# Mutating a nanobody against a bacterial DUF488 family protein

A loop tryptophan was the most distinctive residue of the site on this bacterial DUF488 family protein, offering a broad aromatic ring to the nanobody's CDR3. All the structures and binding outcomes here were computed predictions, not experimental measurements.

Target sequence: MRRPPGIRVKRAEDPPAADDGIRFLVDRNWPRHLRQEAISVDGWLRDLAPSAALWRRFKDRPDRWGEFLTRYFAELDAKRRLWWPLAQAARKERVTLLYSTRDPLHNCAVALRQYLFAKLSSPGFLYRNSAKN

Starting nanobody: EVQLVESGGGLVQAGGSLGLSCSASGLILRFGTTGWYRQAPGKQREFVARITYAGDISYADTVKGRFTISRDNAKNTVYLQMNSLKPEDTAVYYCSSTKTPYTDYWGQGTLVTVSS

Modelled complex:
Amino acid sequence: MRRPPGIRVKRAEDPPAADDGIRFLVDRNWPRHLRQEAISVDGWLRDLAPSAALWRRFKDRPDRWGEFLTRYFAELDAKRRLWWPLAQAARKERVTLLYSTRDPLHNCAVALRQYLFAKLSSPGFLYRNSAKN
Amino acid sequence: EVQLVESGGGLVQAGGSLGLSCSASGLILRFGTTGWYRQAPGKQREFVARITYAGDISYADTVKGRFTISRDNAKNTVYLQMNSLKPEDTAVYYCSSTKTPYTDYWGQGTLVTVSS
Repeated sequence: MRRPPGIRVKRAEDPPAADDGIRFLVDRNWPRHLRQEAISVDGWLRDLAPSAALWRRFKDRPDRWGEFLTRYFAELDAKRRLWWPLAQAARKERVTLLYSTRDPLHNCAVALRQYLFAKLSSPGFLYRNSAKN
Repeated sequence: EVQLVESGGGLVQAGGSLGLSCSASGLILRFGTTGWYRQAPGKQREFVARITYAGDISYADTVKGRFTISRDNAKNTVYLQMNSLKPEDTAVYYCSSTKTPYTDYWGQGTLVTVSS
């Protein structure tokens, strides 16, 4: 089996690279600084971003990152229909998740990558008919 | 470069059926919202049908029950199956897809003429 190309995380404002593959912004709201000179993206993953309530509670609390991940992953578990196509794309080509927030280590794109990587690495993932769940 | 290309238009008698296709290059329809709009001569363009990233489908009231939108992700194509066609369905049909708040892509359109 070929290794998946991987999931990259980048700041939305960084220059696109030729090997970024499919580029997605991971944010509930389109950031104001991206409005007029929108960076090249293939899609906006608004509904996969953390809920507004969750993000508001944890956005400036890197000391509570583990708790944020637990709660965010619980939200994602209920949204398989939305992230499954993204995971399947990541098996075939590079996916770059873009973030626009300040902290490069504690943001939605980093968290989503961690979640998707765990799902792609799950022993059961490769044998399921994804359309039935 | 992004292109959306509609096909399948033509002349059909009232009560008949047509299938339209919208094929995309330079744009991945699966990860955006794609829809069909139509414009009759002298009228404003109006919404017909839409399918979102999540697979949620919406129709204009005037076509509900007669038209069906679908998506084939492997072919990067969105379809509009039109049944029980009426003369008032005569229009140029446009495919449109949106992946950011600021960028809509449009095809050139395909003419559907429904004769009585």

Numbering ran sequentially along each chain, not by an antibody scheme. The tryptophan was target W30. Elsewhere, the binder's CDR1 met a hydrophobic patch of target F24, P85, L86 and A89, and CDR2 met the helical target residues R81 and L82. Each design was made from the current lead, initially the starting nanobody.

## Design 1: F to W at position 31, T to A at 100, Y to R at 102

Binder F31 in CDR1 lay on the hydrophobic patch. In CDR3, T100 and Y102 leaned on target W30, and Y102 also contacted and hydrogen-bonded to target R35.

The design ranked higher and became the current lead. W31 covered the same patch and A100 stayed against target W30, while R102 only grazed target Q36 and binder I28 left target I22. The larger indole may have filled the patch better, but no mutation could be credited alone.

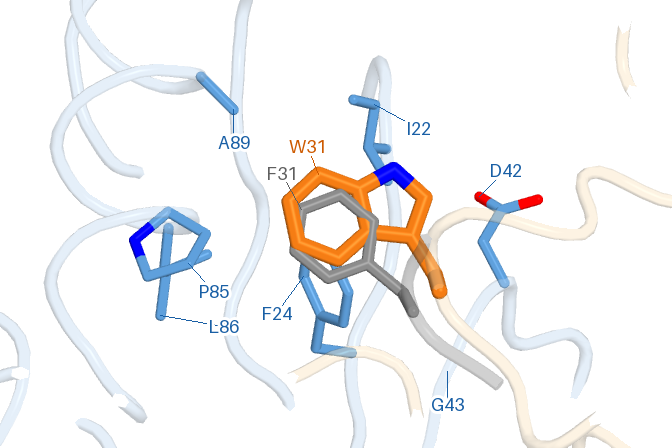
F to W at position 31 near target F24, P85, L86 and A89, with the old side chain gray, the new one orange and target residues blue. The close-ups each come from a single predicted structure, whose polar contacts are dashed; only those that persist from model to model count as bonds in the text.

## Design 2: W to F at position 31, P to D at 101, T to E at 103

Binder W31 occupied the patch. In CDR3, P101 rested against target W30 and W44, and both its backbone and T103 hydrogen-bonded to target Q36.

Predicted binding was sharply reduced, and the nanobody could not be placed reliably. Putting a carboxylate against two aromatic rings was one plausible cause.

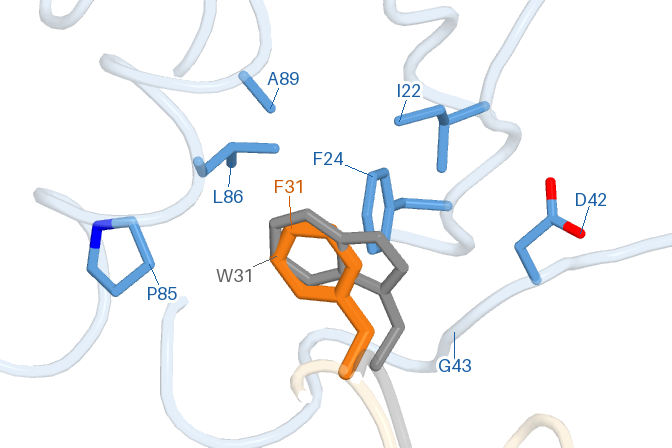
W to F at position 31, with target F24, P85, L86 and A89.

## Design 3: D to E at position 56

Binder D56 in CDR2 formed a salt bridge with target R81.

Predicted binding was essentially unchanged, so the mutation was not kept. E56 made no consistent contact, while binder A54 settled against R81. Either the bridge contributed little or the new contact offset its loss.

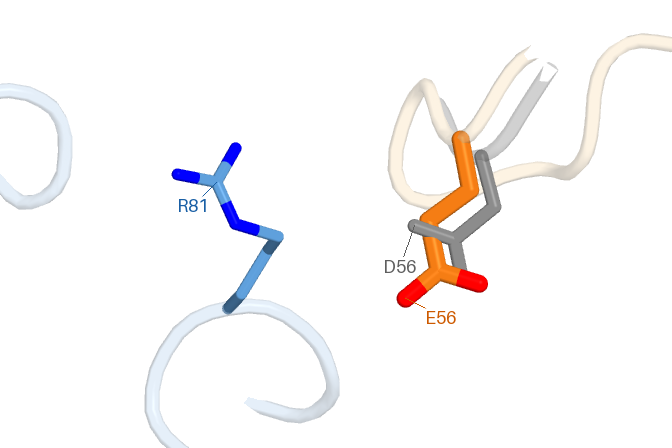
D to E at position 56, with target R81.

## Design 4: T to H at position 103

Binder T103 hydrogen-bonded to target Q36.

This design ranked about level with the current lead, which stayed in place. H103 had no stable partner, suggesting that the hydrogen bond was dispensable, as polar contacts competing with water often are.

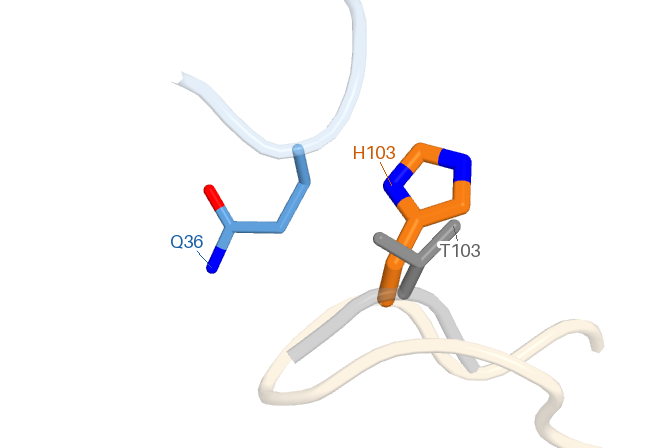
T to H at position 103, with target Q36.

## Design 5: R to L at position 30, D to N at 56, K to T at 99

Binder R30 in CDR1 brushed target P85, and D56 paired with target R81. K99 in CDR3 lay along target V41 and D42, hydrogen-bonding to the V41 backbone.

The calculation disfavored this combination. L30 sat more closely on P85, but N56 lost the salt bridge and T99 only skimmed the target loop from V41 to W44. Since design 3 had tolerated losing the bridge, a reasonable suspect was threonine's shorter reach.

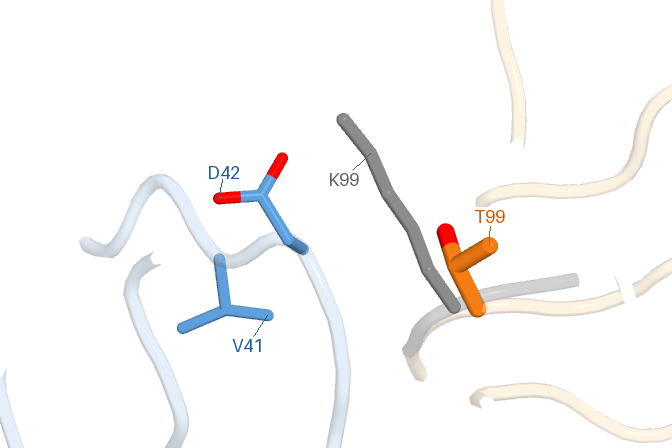
K to T at position 99, with target V41 and D42.

## Design 6: W to F at position 31, K to R at 99, P to D at 101

Binder W31 covered the patch, K99 reached target V41 and D42, and P101 met target W30, W44 and Q36.

The model rated this design much less likely to bind and gave no dependable arrangement of the complex. It shared F31 and D101 with design 2, which cast suspicion on that pair and left arginine's effect unknown.

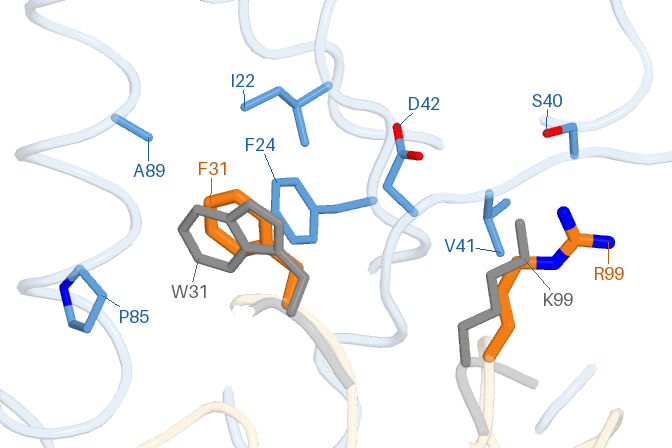
W to F at position 31 and K to R at 99, with target F24, V41, D42 and P85.

## Design 7: W to F at position 31, A to T at 100, R to G at 102

Binder W31 sat on the patch, A100 touched target W30, and R102 grazed target Q36.

The design underperformed heavily in silico, with no trustworthy contacts to explain why. Two mutations restored starting residues, so it differed from the original nanobody only by glycine in place of Y102. That glycine may have made CDR3 too flexible.

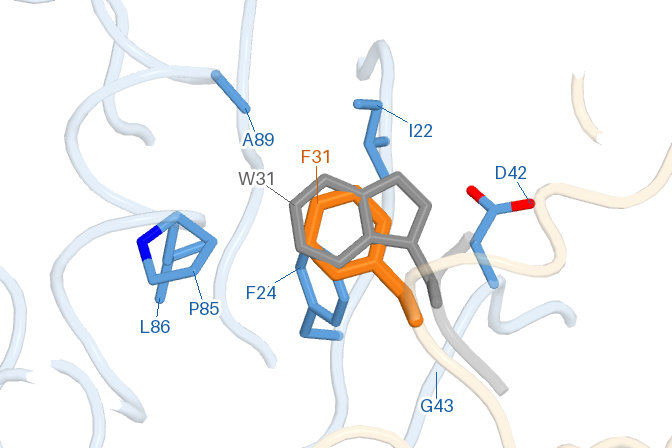
W to F at position 31, with target I22, F24, P85 and L86.

## Design 8: G to P at position 55

Binder G55 in CDR2 had no lasting contact with the target.

Predicted binding improved, making this the current lead. P55 lightly touched target R81, and binder W31 gained contact with target D42. With so little new contact, the likelier explanation was that proline's ring restricted the backbone to a suitable shape.

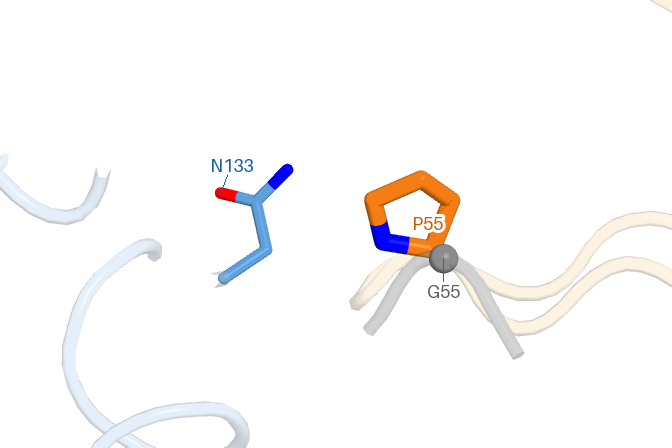
G to P at position 55, with target N133.

## Design 9: G to Y at position 32, P to L at 55, P to F at 101

Binder G32 in CDR1 just reached target D42, P55 brushed target R81, and P101 lay against target W30 and W44.

The design ranked far lower, and its placement was uncertain. Removing two prolines may have loosened both loops, and three bulkier side chains may have crowded the interface.

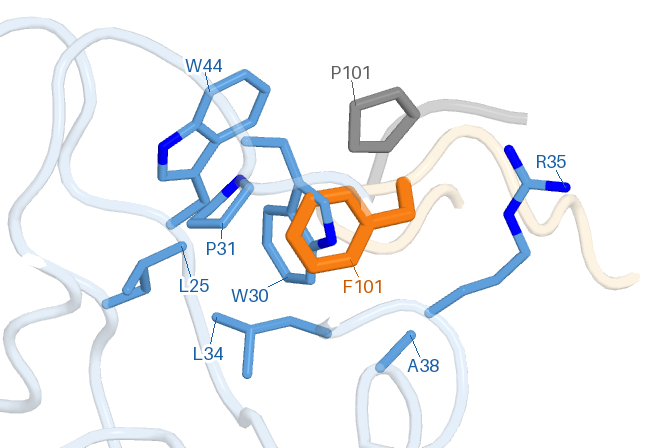
P to F at position 101, overlaid on the earlier design's pose, with target W30, R35 and W44.

## Design 10: I to Y at position 28, R to K at 30, Y to W at 53

Binder I28 grazed target D42, and R30 had no regular partner. Y53 in CDR2 nestled against target L82, P85 and L86 and hydrogen-bonded to the L82 backbone.

The calculation strongly disfavored the result. W53 contacted target L45, L48 and L82 without that hydrogen bond, Y28 found no stable contact, and K30 skimmed target P85. Binder W31 lost its contacts with target I22 and D42, and binder D56 came near the like-charged target D47. The bulkier ring at 53, lacking tyrosine's hydroxyl, may have shifted the fit.

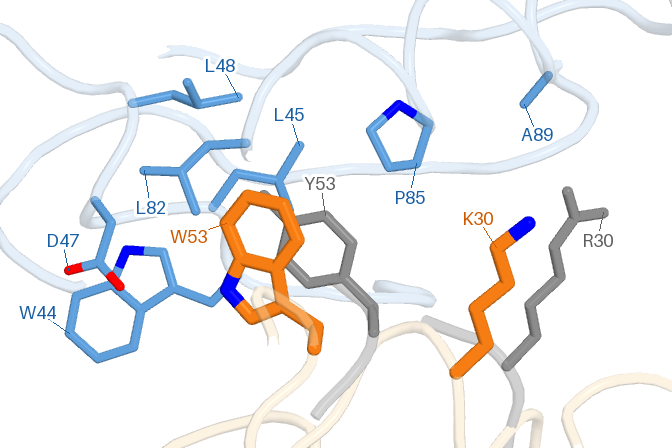
Y to W at position 53 and R to K at 30, with target L45, L48, L82 and P85.

## Design 11: Y to F at position 53, K to P at 99, P to I at 101

Binder Y53 bonded to the target L82 backbone, K99 ran along target V41 and D42, and P101 met both target tryptophans.

Predicted binding fell steeply, and no credible binding mode emerged. The missing hydroxyl or a CDR3 reshaped by moving its proline could each have been responsible.

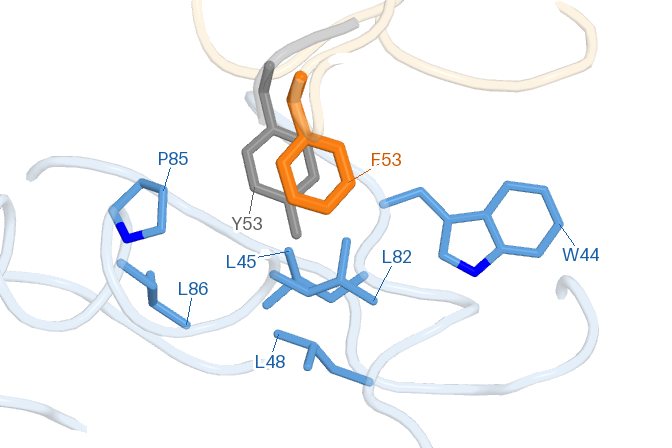
Y to F at position 53, with target L45, L82, P85 and L86.

## Design 12: R to L at position 30, P to S at 55, Y to F at 105

Binder P55 lightly touched target R81, while neither R30 nor CDR3's Y105 engaged the target consistently.

This design ranked lower. L30 again lay on target P85, S55 still brushed R81, and F105 remained unengaged. Binder A54 gained target L82, but W31 lost target I22, D42 and A89. Losing proline's rigidity would fit design 8, although L30 had now appeared in two disfavored designs.

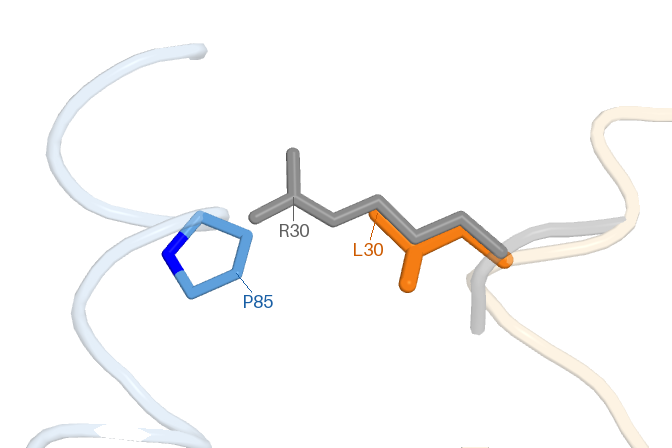
R to L at position 30 beside target P85, with the old binder overlaid on the new pose.

## Design 13: G to L at position 32, T to P at 33, D to E at 104

Binder G32 grazed target D42. T33 in CDR1 and D104 in CDR3 had no persistent contacts.

The design outperformed the current lead in silico and replaced it. L32 only skimmed target D42 and G43, and P33 and E104 stayed unengaged. Elsewhere, binder A100 met target Q36 and the R102 backbone hydrogen-bonded to it. Target D42 traded binder W31 and K99 for I28, and W31 also left target I22. The benefit was probably indirect, through loop shape, and could not be assigned to one mutation.

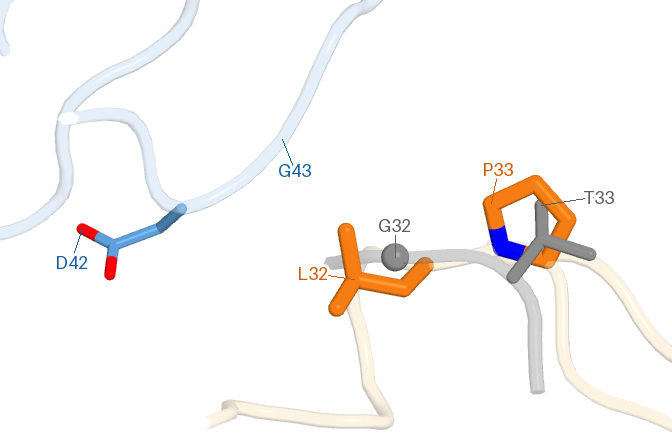
G to L at position 32 and T to P at 33, with target D42 and G43.

## Design 14: L to D at position 32, Y to S at 53, D to N at 56

Binder L32 bordered target D42 and G43. Y53 contacted target L45, L82 and P85 and bonded to the L82 backbone, while D56 paired with target R81.

By the model, binding became far less likely, and no reliable complex was found. Serine presumably left the tyrosine's space empty, and binder D32 may have repelled target D42.

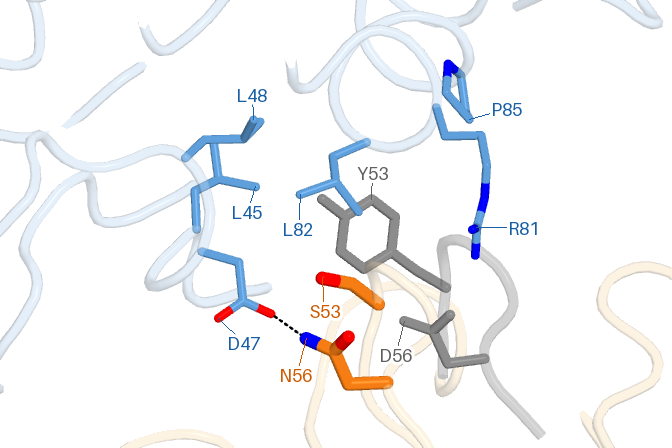
Y to S at position 53 and D to N at 56, with target L45, R81, L82 and P85.

## Design 15: W to F at position 31, A to G at 54, T to L at 103

Binder W31 spanned the patch, A54 brushed target R81, L82 and P85, and T103 hydrogen-bonded to target Q36 through both backbone and side chain.

The design ranked far below the current lead. F31 touched target I22 and F24 but lost P85, L86 and A89. G54 grazed target R81 and L82, and L103 scarcely reached target Q36. The smaller ring plausibly failed to bridge strand and helix here, although F31 had done so in the starting nanobody, so the other mutations may have contributed.

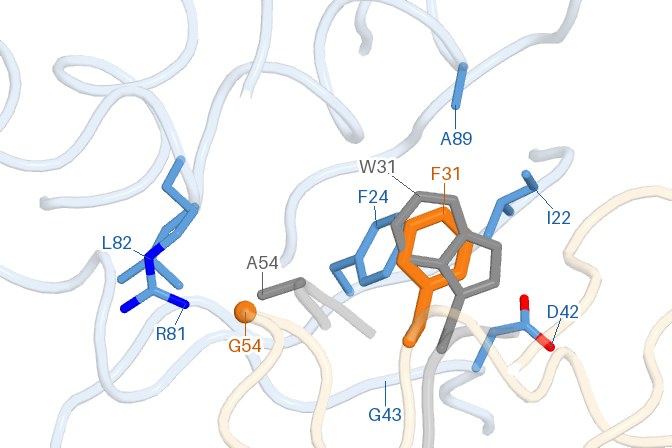
W to F at position 31 and A to G at 54, with target I22, F24, R81 and L82.

## The final design and what the predictions favored

Design 13 was the best overall, combining the mutations of designs 1, 8 and 13. It ranked far higher than the start, with a confidently predicted interface.

Final sequence: EVQLVESGGGLVQAGGSLGLSCSASGLILRWLPTGWYRQAPGKQREFVARITYAPDISYADTVKGRFTISRDNAKNTVYLQMNSLKPEDTAVYYCSSTKAPRTEYWGQGTLVTVSS

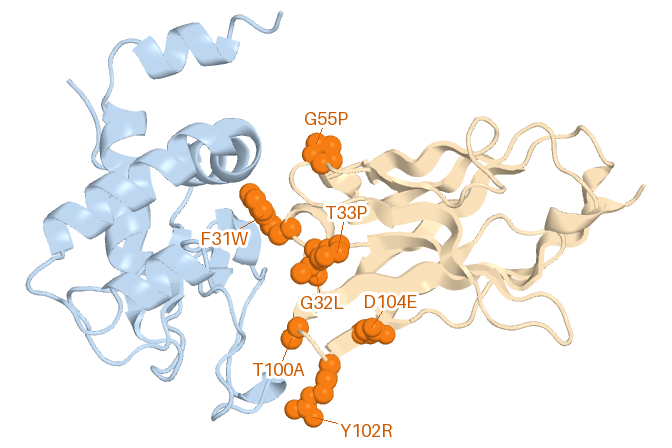
The final complex, with the target pale blue, the binder pale orange and side chains that differ from the start as orange spheres.

The predictions favored a binder with a large aromatic, W31, across target F24, P85, L86 and A89, and with Y53 supplying both a ring and a hydrogen bond at target L82. In CDR3, compact A100 and P101 suited target W30, with P101 also meeting target W44. The long K99 reached the target V41 backbone, while the backbones of binder R102 and T103 bonded to target Q36.

Loop shape seemed to matter too. Binder P55, whose backbone ended up hydrogen-bonded to target R81, was the only mutation shown to improve predicted binding alone. By contrast, the side-chain contacts of binder D56 and T103 could each be lost with little predicted effect.

The changes to avoid were shrinking binder W31, replacing Y53 or P101, shortening K99, and placing acidic side chains by the target's tryptophans or D42. Each was seen only alongside other mutations, so these warnings remained inferences.